Designing a minibinder against a Flavobacteriaceae IPExxxVDY family protein

A phenylalanine on a helix is the most distinctive residue of this site, an aromatic ring with mostly polar neighbours. Just beyond the helix, a loop presents leucines, a lysine and an arginine. The target was an IPExxxVDY family protein from a Flavobacteriaceae bacterium, possibly a single domain of it, and the binder had 63 residues. All structures and outcomes here were computed, so they are predictions of binding and not measurements.

Target sequence: MGQKIYHLEVEEYPVEEYWMAVHSPVEAHQIAFYINQHSSILLKRSQKDLENIRKQGPFQLFEWEDLYTDTKCLLLSNKTIEEKSSPLSKNGTLFELPERNEVSLFTEFKQTDFFIKSTENTLLTTLQNKLRKWPLISMCYRISLEKISSQSNQILE

Starting binder: NSWDRIVNAEGKTEAEVYDEVFDLLKEKDLERAREIVNESLLEPSMREFFIAHINMVEERLAQ

Backbone model:
């Protein structure tokens, strides 16, 4: 009479965090409007812009949430122009020369223009299919959580 | 940041107008949303943006 030894299983909660990358020359608000026009959600620009892990920014955030279904969607700009003082201006007290650099929200993904995150896999698949029909989207594709999670918790805190 | 710019006679910022319009869109109160947009000193592109969203929600409701 053998007994199976059952491990007390670490609960494998479904990770409610699904990501895709979007490459497009358009502005974030144009992507948000296209999504709003072709889906059942309504992305709204957040008053809170994002910073990357080096405190560079600002990066635009659009968000939508349905409290009844506990579903959420984010659209994030991954690129912005940061203005800062040049090293020469630290030594030159008479003039400050601003320096403008393109920076990324997710520093490991410098080529990506936008990210879309959702708590619902089906919603993200629907949005991916809609975006692929728009000629102004160069590419959009899923990103594994393993590739993005190292920074996302700090950025979206 | 243009979000802090005062855009109506009540002293509301652009950020406050943006939130209010979108809250009204979610509530489907399109008449009030249009009224707020018309009463606000918005850049033409932002005005067009709000009007486009109001029209989009109106079309959803008509279906």
């Amino acid at each position: 009479m053998g007994q199976k030894i059952y491990h007390l299983e670490v609960e494998e909660y479904p990770v409610e965090e699904y990501w895709m990358a979007v490459h497009s020359p358009v502005e974030a608000h144009q992507i948000a409007f296209y999504i709003n026009q072709h889906s059942s959600i309504l992305l709204k620009r957040s008053q809170k812009d994002l910073e990357n892990i080096r405190k560079q920014g600002p990066f635009q955030l659009f968000e939508w949430e349905d409290l009844y279904t506990d579903t959420k969607c984010l659209l994030l700009s991954n690129k912005t122009i940061e203005e800062k003082s040049s090293p020469l201006s630290k030594n030159g007290t008479l003039f400050e020369l601003p320096e403008r650099n393109e920076v990324s929200l997710f520093t490991e993904f410098k080529q990506t223009d936008f990210f879309i995150k959702s708590t619902e896999n089906t919603l993200l698949t629907t949005l991916q299919n809609k975006l692929r029909k728009w000629p102004l989207i160069s590419m959009c594709y899923r990103i594994s959580l393993e590739k993005i999670s190292s920074q996302s918790n700090q950025i979206l805190e | 940041n243009s979000w802090d710019r005062i855009v109506n006679a009540e002293g509301k910022t652009e950020a406050e107008v943006y939130d209010e319009v979108f809250d009204l869109l979610k509530e489907k109160d399109l008449e009030r949303a249009r009224e707020i947009v018309n009463e606000s000193l918005l850049e033409p592109s932002m005005r067009e943006f709000f009007i486009a969203h109001i029209n989009m929600v109106e079309e959803r409701l008509a279906q």

At the start, the binder's first helix lay along the target loop from Leu42 to Gln47, while its third helix faced the target's Phe33, Asn36 and Gln37. Each step made substitutions in the best design so far, the template, and was compared with it.

The first step was Tyr18→Phe. The binder's tyrosine had rested against the target's Lys44 and Arg45 and hydrogen-bonded to the Arg45 backbone. The substitution was expected to hurt, and the variant could not be placed reliably on the target. Phenylalanine keeps the ring but lacks the hydroxyl, so that polar anchor probably mattered.

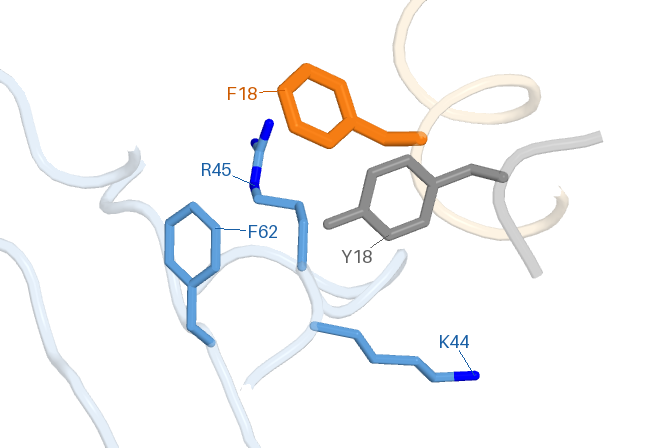
Tyr18→Phe beside the target's Lys44, Arg45 and Phe62, with the old side chain in gray, the new one in orange and target residues in blue. In every panel, a dashed line is a polar contact in that particular model; the discussion ignores those that don't recur across predictions.

Met56→Gln and Arg60→Ala came next. The methionine had lain against the target's Asn36 and Gln37, while the arginine touched Ser40 and hydrogen-bonded to the backbone of Asn36, Ser39 and Ile41. Together they were expected to hurt badly, and no dependable binding mode emerged. Arginine suits the exposed carbonyls at the end of a helix, which alanine cannot reach, though the glutamine may have shared the blame.

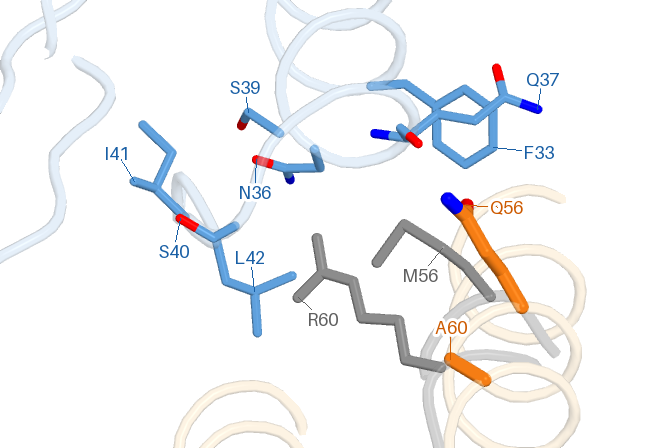
Arg60→Ala and Met56→Gln, laid onto the earlier pose, near the target's Phe33, Asn36, Gln37 and Ser39 to Leu42.

Tyr18→Phe was then paired with His53→Ala. The tyrosine had held the target's Lys44 and Arg45, and the histidine had touched Phe33 and hydrogen-bonded to Asn36. This was expected to hurt severely, again leaving the binder's position uncertain. Since the penalty exceeded that of Tyr18→Phe alone, losing the polar side chain at 53 likely added to the cost.

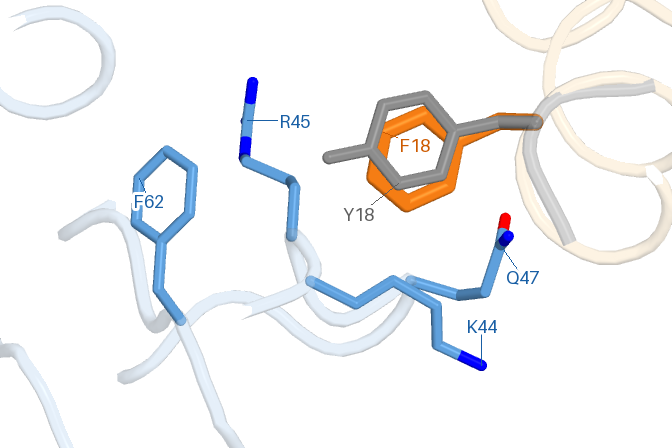
Tyr18→Phe, laid onto the earlier pose, with the target's Lys44, Arg45, Gln47 and Phe62.

The fourth step combined Asp19→Gln with Arg60→His. The aspartate had formed a salt bridge with the target's Lys44 and a hydrogen bond with Gln47, and the arginine had bound the backbone around Ser39. The pair was expected to hurt greatly, and it gave no trustworthy complex. Glutamine lacks the negative charge and histidine lacks arginine's reach, so either could have been responsible.

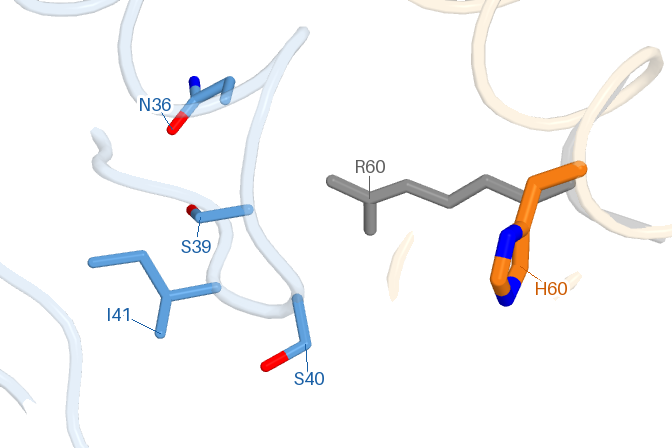
Arg60→His, laid onto the earlier pose, near the target's Asn36, Ser39, Ser40 and Ile41.

Met56→Phe altered only the side chain lying against the target's Asn36 and Gln37. It was expected to hurt, with the docking left unresolved. A rigid, bulky ring may have been hard to accommodate against these polar residues.

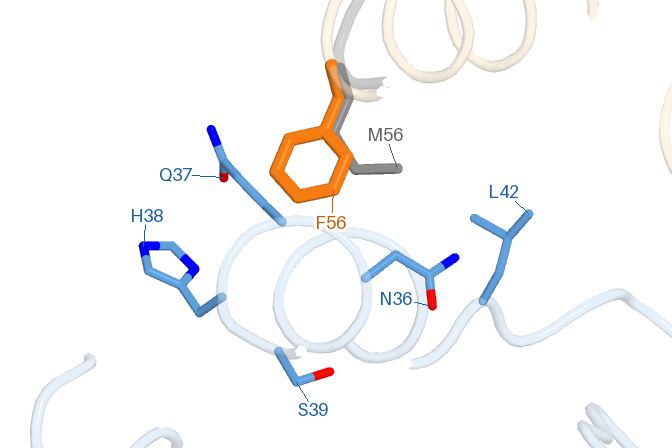
Met56→Phe, laid onto the earlier pose, with the target's Asn36, Gln37, His38, Ser39 and Leu42.

The sixth step made Ser45→Lys and His53→Asn in the binder. The serine had no lasting contact with the target, whereas the histidine had met Phe33 and Asn36. These substitutions were expected to help greatly, and the variant became the template. Lys45 lay against the target's Glu27 and His29 and formed a salt bridge with Glu27, while Asn53 kept the histidine's contacts with a smaller side chain. Elsewhere, the binder's Trp3, Phe22 and Met46 picked up the target's Gln47, Leu43 and His29 respectively, although Tyr18 lost its backbone hydrogen bond and Arg60 its bond to Ser39. The new charge pair is an attractive explanation, but neither substitution was tested alone.

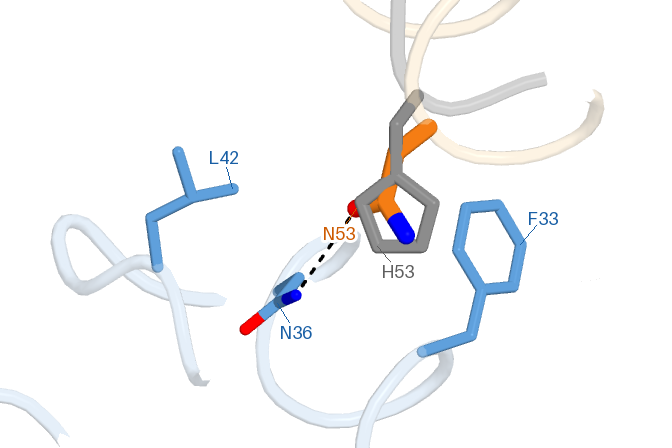
His53→Asn beside the target's Phe33, Asn36 and Leu42.

On this template came Met56→Ser, at a methionine that now touched the target's Phe33, Asn36 and Gln37. The change was expected to help, and it was carried forward with Lys45 and Asn53. Serine touched only Phe33, but the binder's Tyr18 recovered its hydrogen bond to the target's Arg45 backbone, and Glu48 gained one to His29 as Met46 left that residue. Given the result with phenylalanine, less bulk at 56 may have let the binder settle more comfortably.

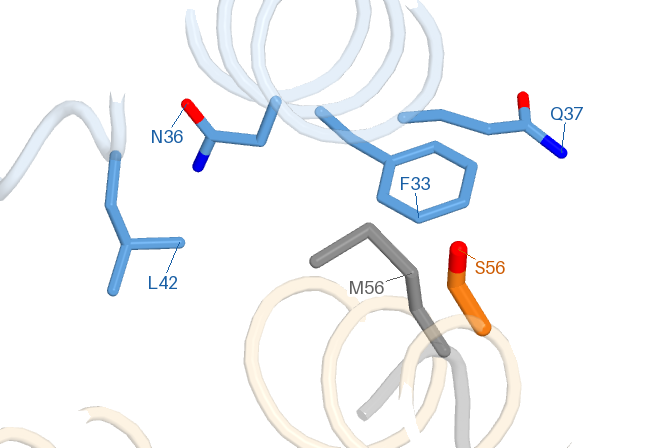
Met56→Ser with the target's Phe33, Asn36, Gln37 and Leu42.

Next were Leu25→Ile and Lys45→Glu. The leucine had rested on the target's Leu42, and the lysine had engaged Glu27 and His29. The combination was expected to hurt badly, and no convincing pose was found. A glutamate facing Glu27 would replace attraction with repulsion, though the branched isoleucine could also have disturbed the fit.

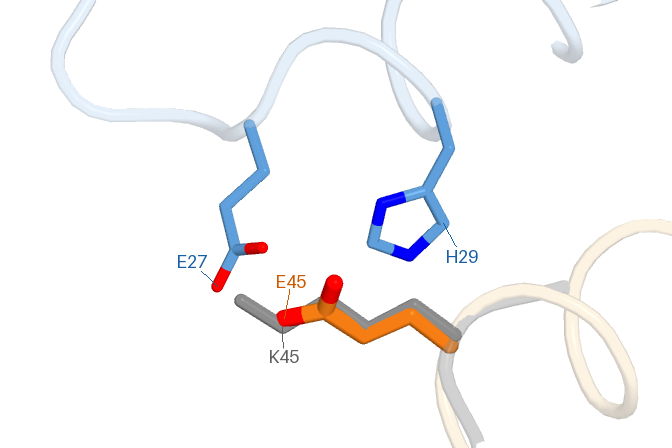
Lys45→Glu, laid onto the earlier pose, near the target's Glu27 and His29.

The ninth step joined Ala52→Gly to Ser56→Met, at positions that both touched the target's Phe33. This was expected to hurt heavily. Glycine hardly reached the ring, and methionine lay on the target's Asn36 instead. Along the loop, the binder's Ala15 lost its backbone hydrogen bond to Gln47 and Phe22 lost Leu43, despite a few new contacts nearby. Uncovering Phe33 while restoring bulk at 56 probably unsettled the interface.

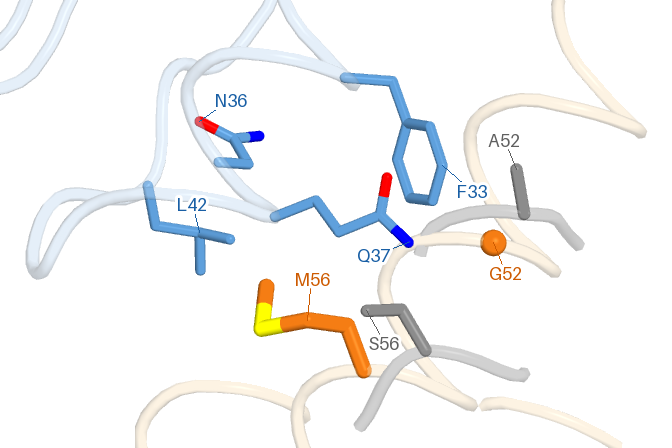
Ser56→Met and Ala52→Gly with the target's Phe33, Asn36, Gln37 and Leu42.

Ala52→Gly was also tried with Asn55→Asp. The alanine had sat on the target's Phe33, while the asparagine had no regular partner on the target. Here too the substitutions were expected to hurt greatly. Asp55 found no steady contact, glycine only grazed the ring, and the binder's Ser56 lost hold of it. The contacts pointed toward the missing methyl group, without excluding an effect of the added charge.

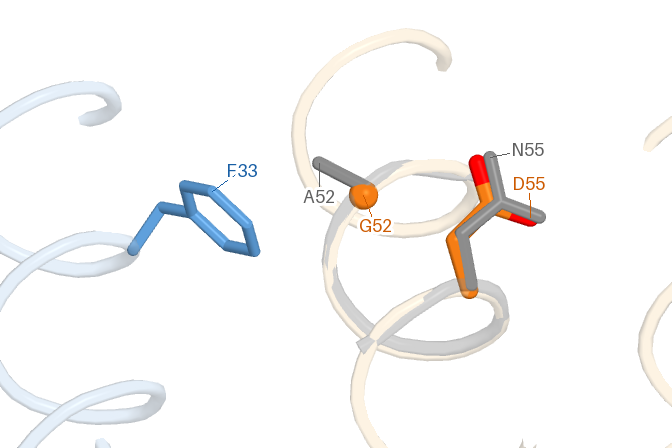
Ala52→Gly and Asn55→Asp, shown with the target's Phe33.

Asp4→Tyr accompanied Ala52→Gly in the following step, changing a loop residue without a stable target contact along with the alanine on the target's Phe33. The variant was expected to hurt binding severely and could not be positioned with confidence. The glycine was a recurring suspect, but the tyrosine's share remained unknown.

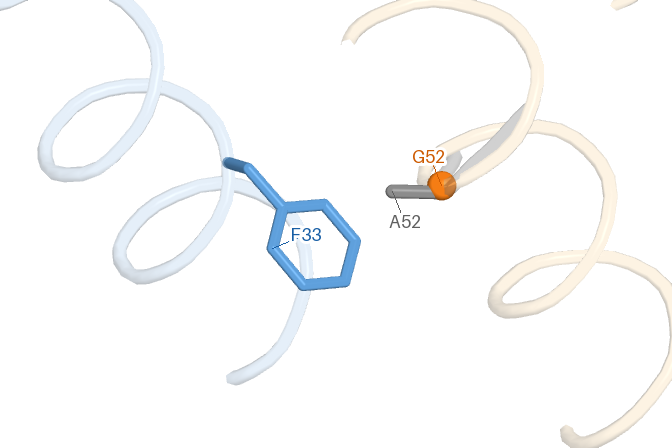
Ala52→Gly, laid onto the earlier pose, beside the target's Phe33.

Asn1→Ser changed the binder's first residue, which had only brushed the target's Arg45. It was expected to hurt badly. Serine lightly touched the target's Gln60, and far along the binder, Arg60 lost both its packing and its backbone hydrogen bond with the target's Gln37. The contacts offered no clear reason why so small an edit had so large an effect.

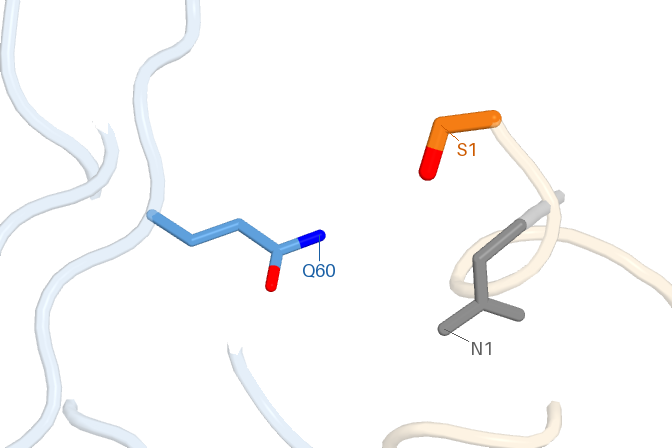
Asn1→Ser near the target's Gln60, with the old binder laid onto the new pose.

Asn55→Asp and Ser56→Met were then combined, the former at a position with no steady target contact and the latter at the serine on the target's Phe33. They were expected to hurt. Asp55 remained unengaged, while methionine spread across the target's Phe33, Asn36 and Gln37. The binder's Ala15 and Met46 gained contacts, but Glu48 lost its hydrogen bond to the target's His29, Leu25 left Leu42, and Arg60 stopped packing against Gln37. This fitted the idea that bulk at 56 compromises contacts elsewhere, although the aspartate could have contributed.

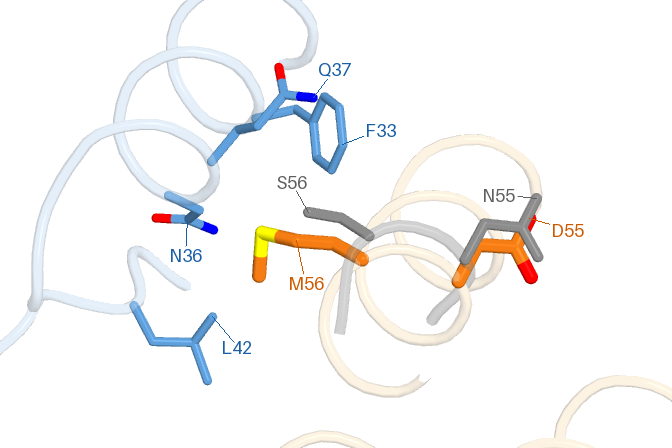
Ser56→Met and Asn55→Asp with the target's Phe33, Asn36, Gln37 and Leu42.

Another step put Lys26→Arg alongside Ser56→Met. The lysine had skimmed the target's Leu42, and the serine had touched Phe33. The pair was expected to hurt a great deal. Arg26 came close to the target's Lys44, another positive charge. Methionine again covered Phe33, Asn36 and Gln37, and the binder's Glu48 again lost its bond to the target's His29. Repulsion may have compounded the cost of the larger residue at 56.

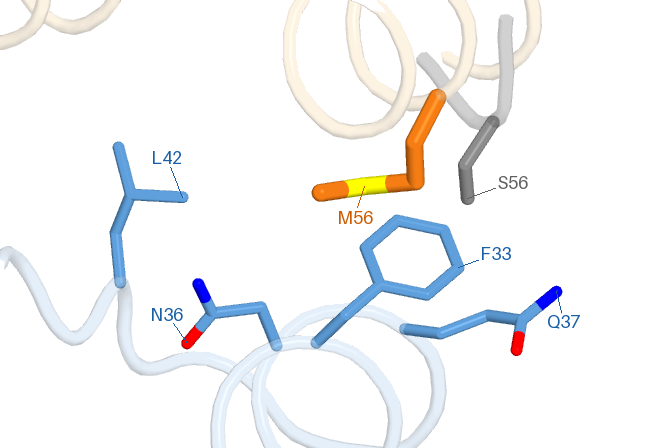
Ser56→Met beside the target's Phe33, Asn36, Gln37 and Leu42.

Trp3→Phe and Phe22→Gln addressed aromatic residues facing the target loop. The tryptophan had lain on Arg45 and Gln47, and the phenylalanine on Leu42, Leu43 and Lys44. Replacing both was expected to hurt severely, and no reliable arrangement resulted. A smaller ring covers less surface and a polar amide is a poor partner for leucines, so both may have contributed.

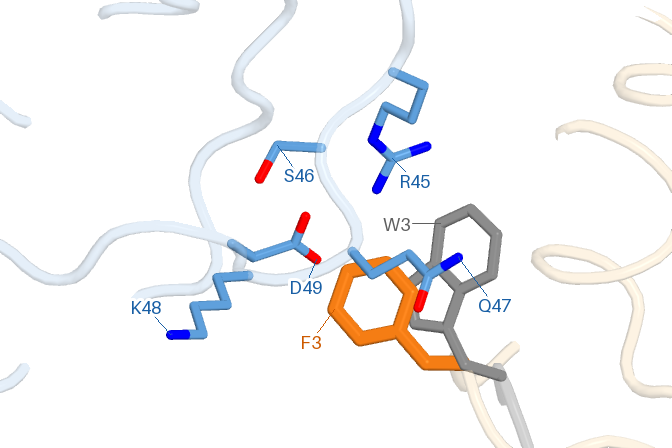
Trp3→Phe, laid onto the earlier pose, with the target's Arg45, Ser46, Gln47, Lys48 and Asp49.

Ala52→Gly was then made by itself, removing the methyl group that rested on the target's Phe33. Even alone, it was expected to hurt greatly. Glycine scarcely met the ring, and the binder also lost the Ser56 contact with Phe33, the Leu25 contact with Leu42 and the Ala15 hydrogen bond to Gln47. The methyl probably helped seat the helix, and glycine's flexibility may have weakened that helix too. This substitution could account for much of the damage in the earlier pairs containing it.

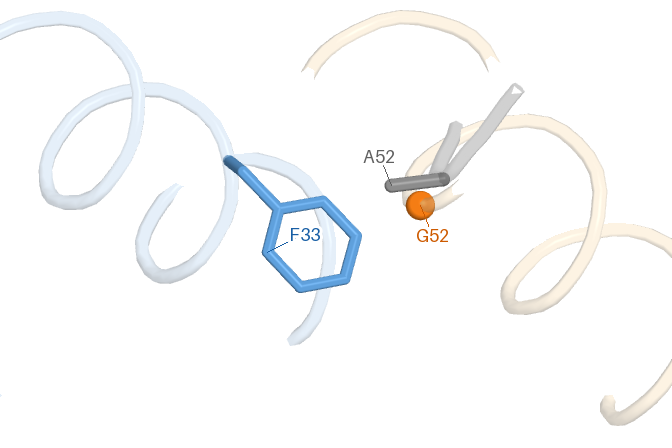
Ala52→Gly beside the target's Phe33.

The best design overall came from the seventh step and carried Ser45→Lys, His53→Asn and Met56→Ser. Together these were expected to help greatly relative to the start, and the interface was modelled with confidence.

Final binder: NSWDRIVNAEGKTEAEVYDEVFDLLKEKDLERAREIVNESLLEPKMREFFIANINSVEERLAQ

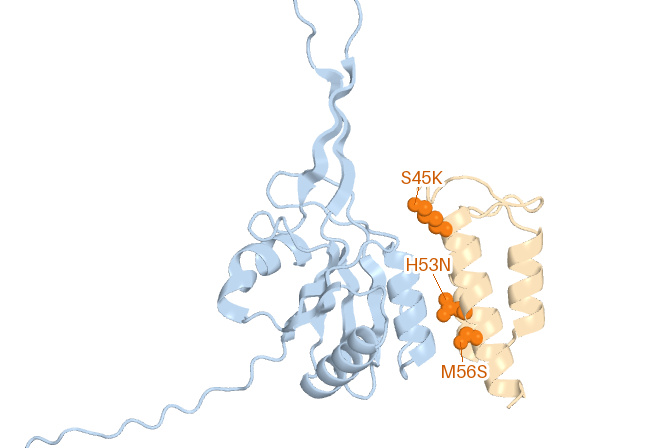
The final complex, with the target in pale blue, the binder in pale orange and the side chains that differ from the start as orange spheres.

For this target, the predictions favored a close fit around Phe33, using the binder's alanine at 52, a hydrogen-bonding asparagine at 53 and a small serine at 56. The binder's Phe49, never varied, also lay against the target's His29, Ala32, Phe33 and Phe62. On either side, the preferred design had a positive residue at 45 facing the target's Glu27, Glu48 bonded to His29, and an arginine at 60 reaching the backbone of Asn36 and Gln37. Along the target loop, it kept large nonpolar side chains at binder positions 3, 22 and 25, the tyrosine hydroxyl at 18, and a negative charge at 19 opposite Lys44. The clearest things to avoid were glycine at 52, bulk at 56, phenylalanine at 18 and, for unexplained reasons, serine at 1. On the weaker evidence of paired substitutions, the predictions also disfavored shortening Arg60 and placing like charges near the target's Glu27 or Lys44.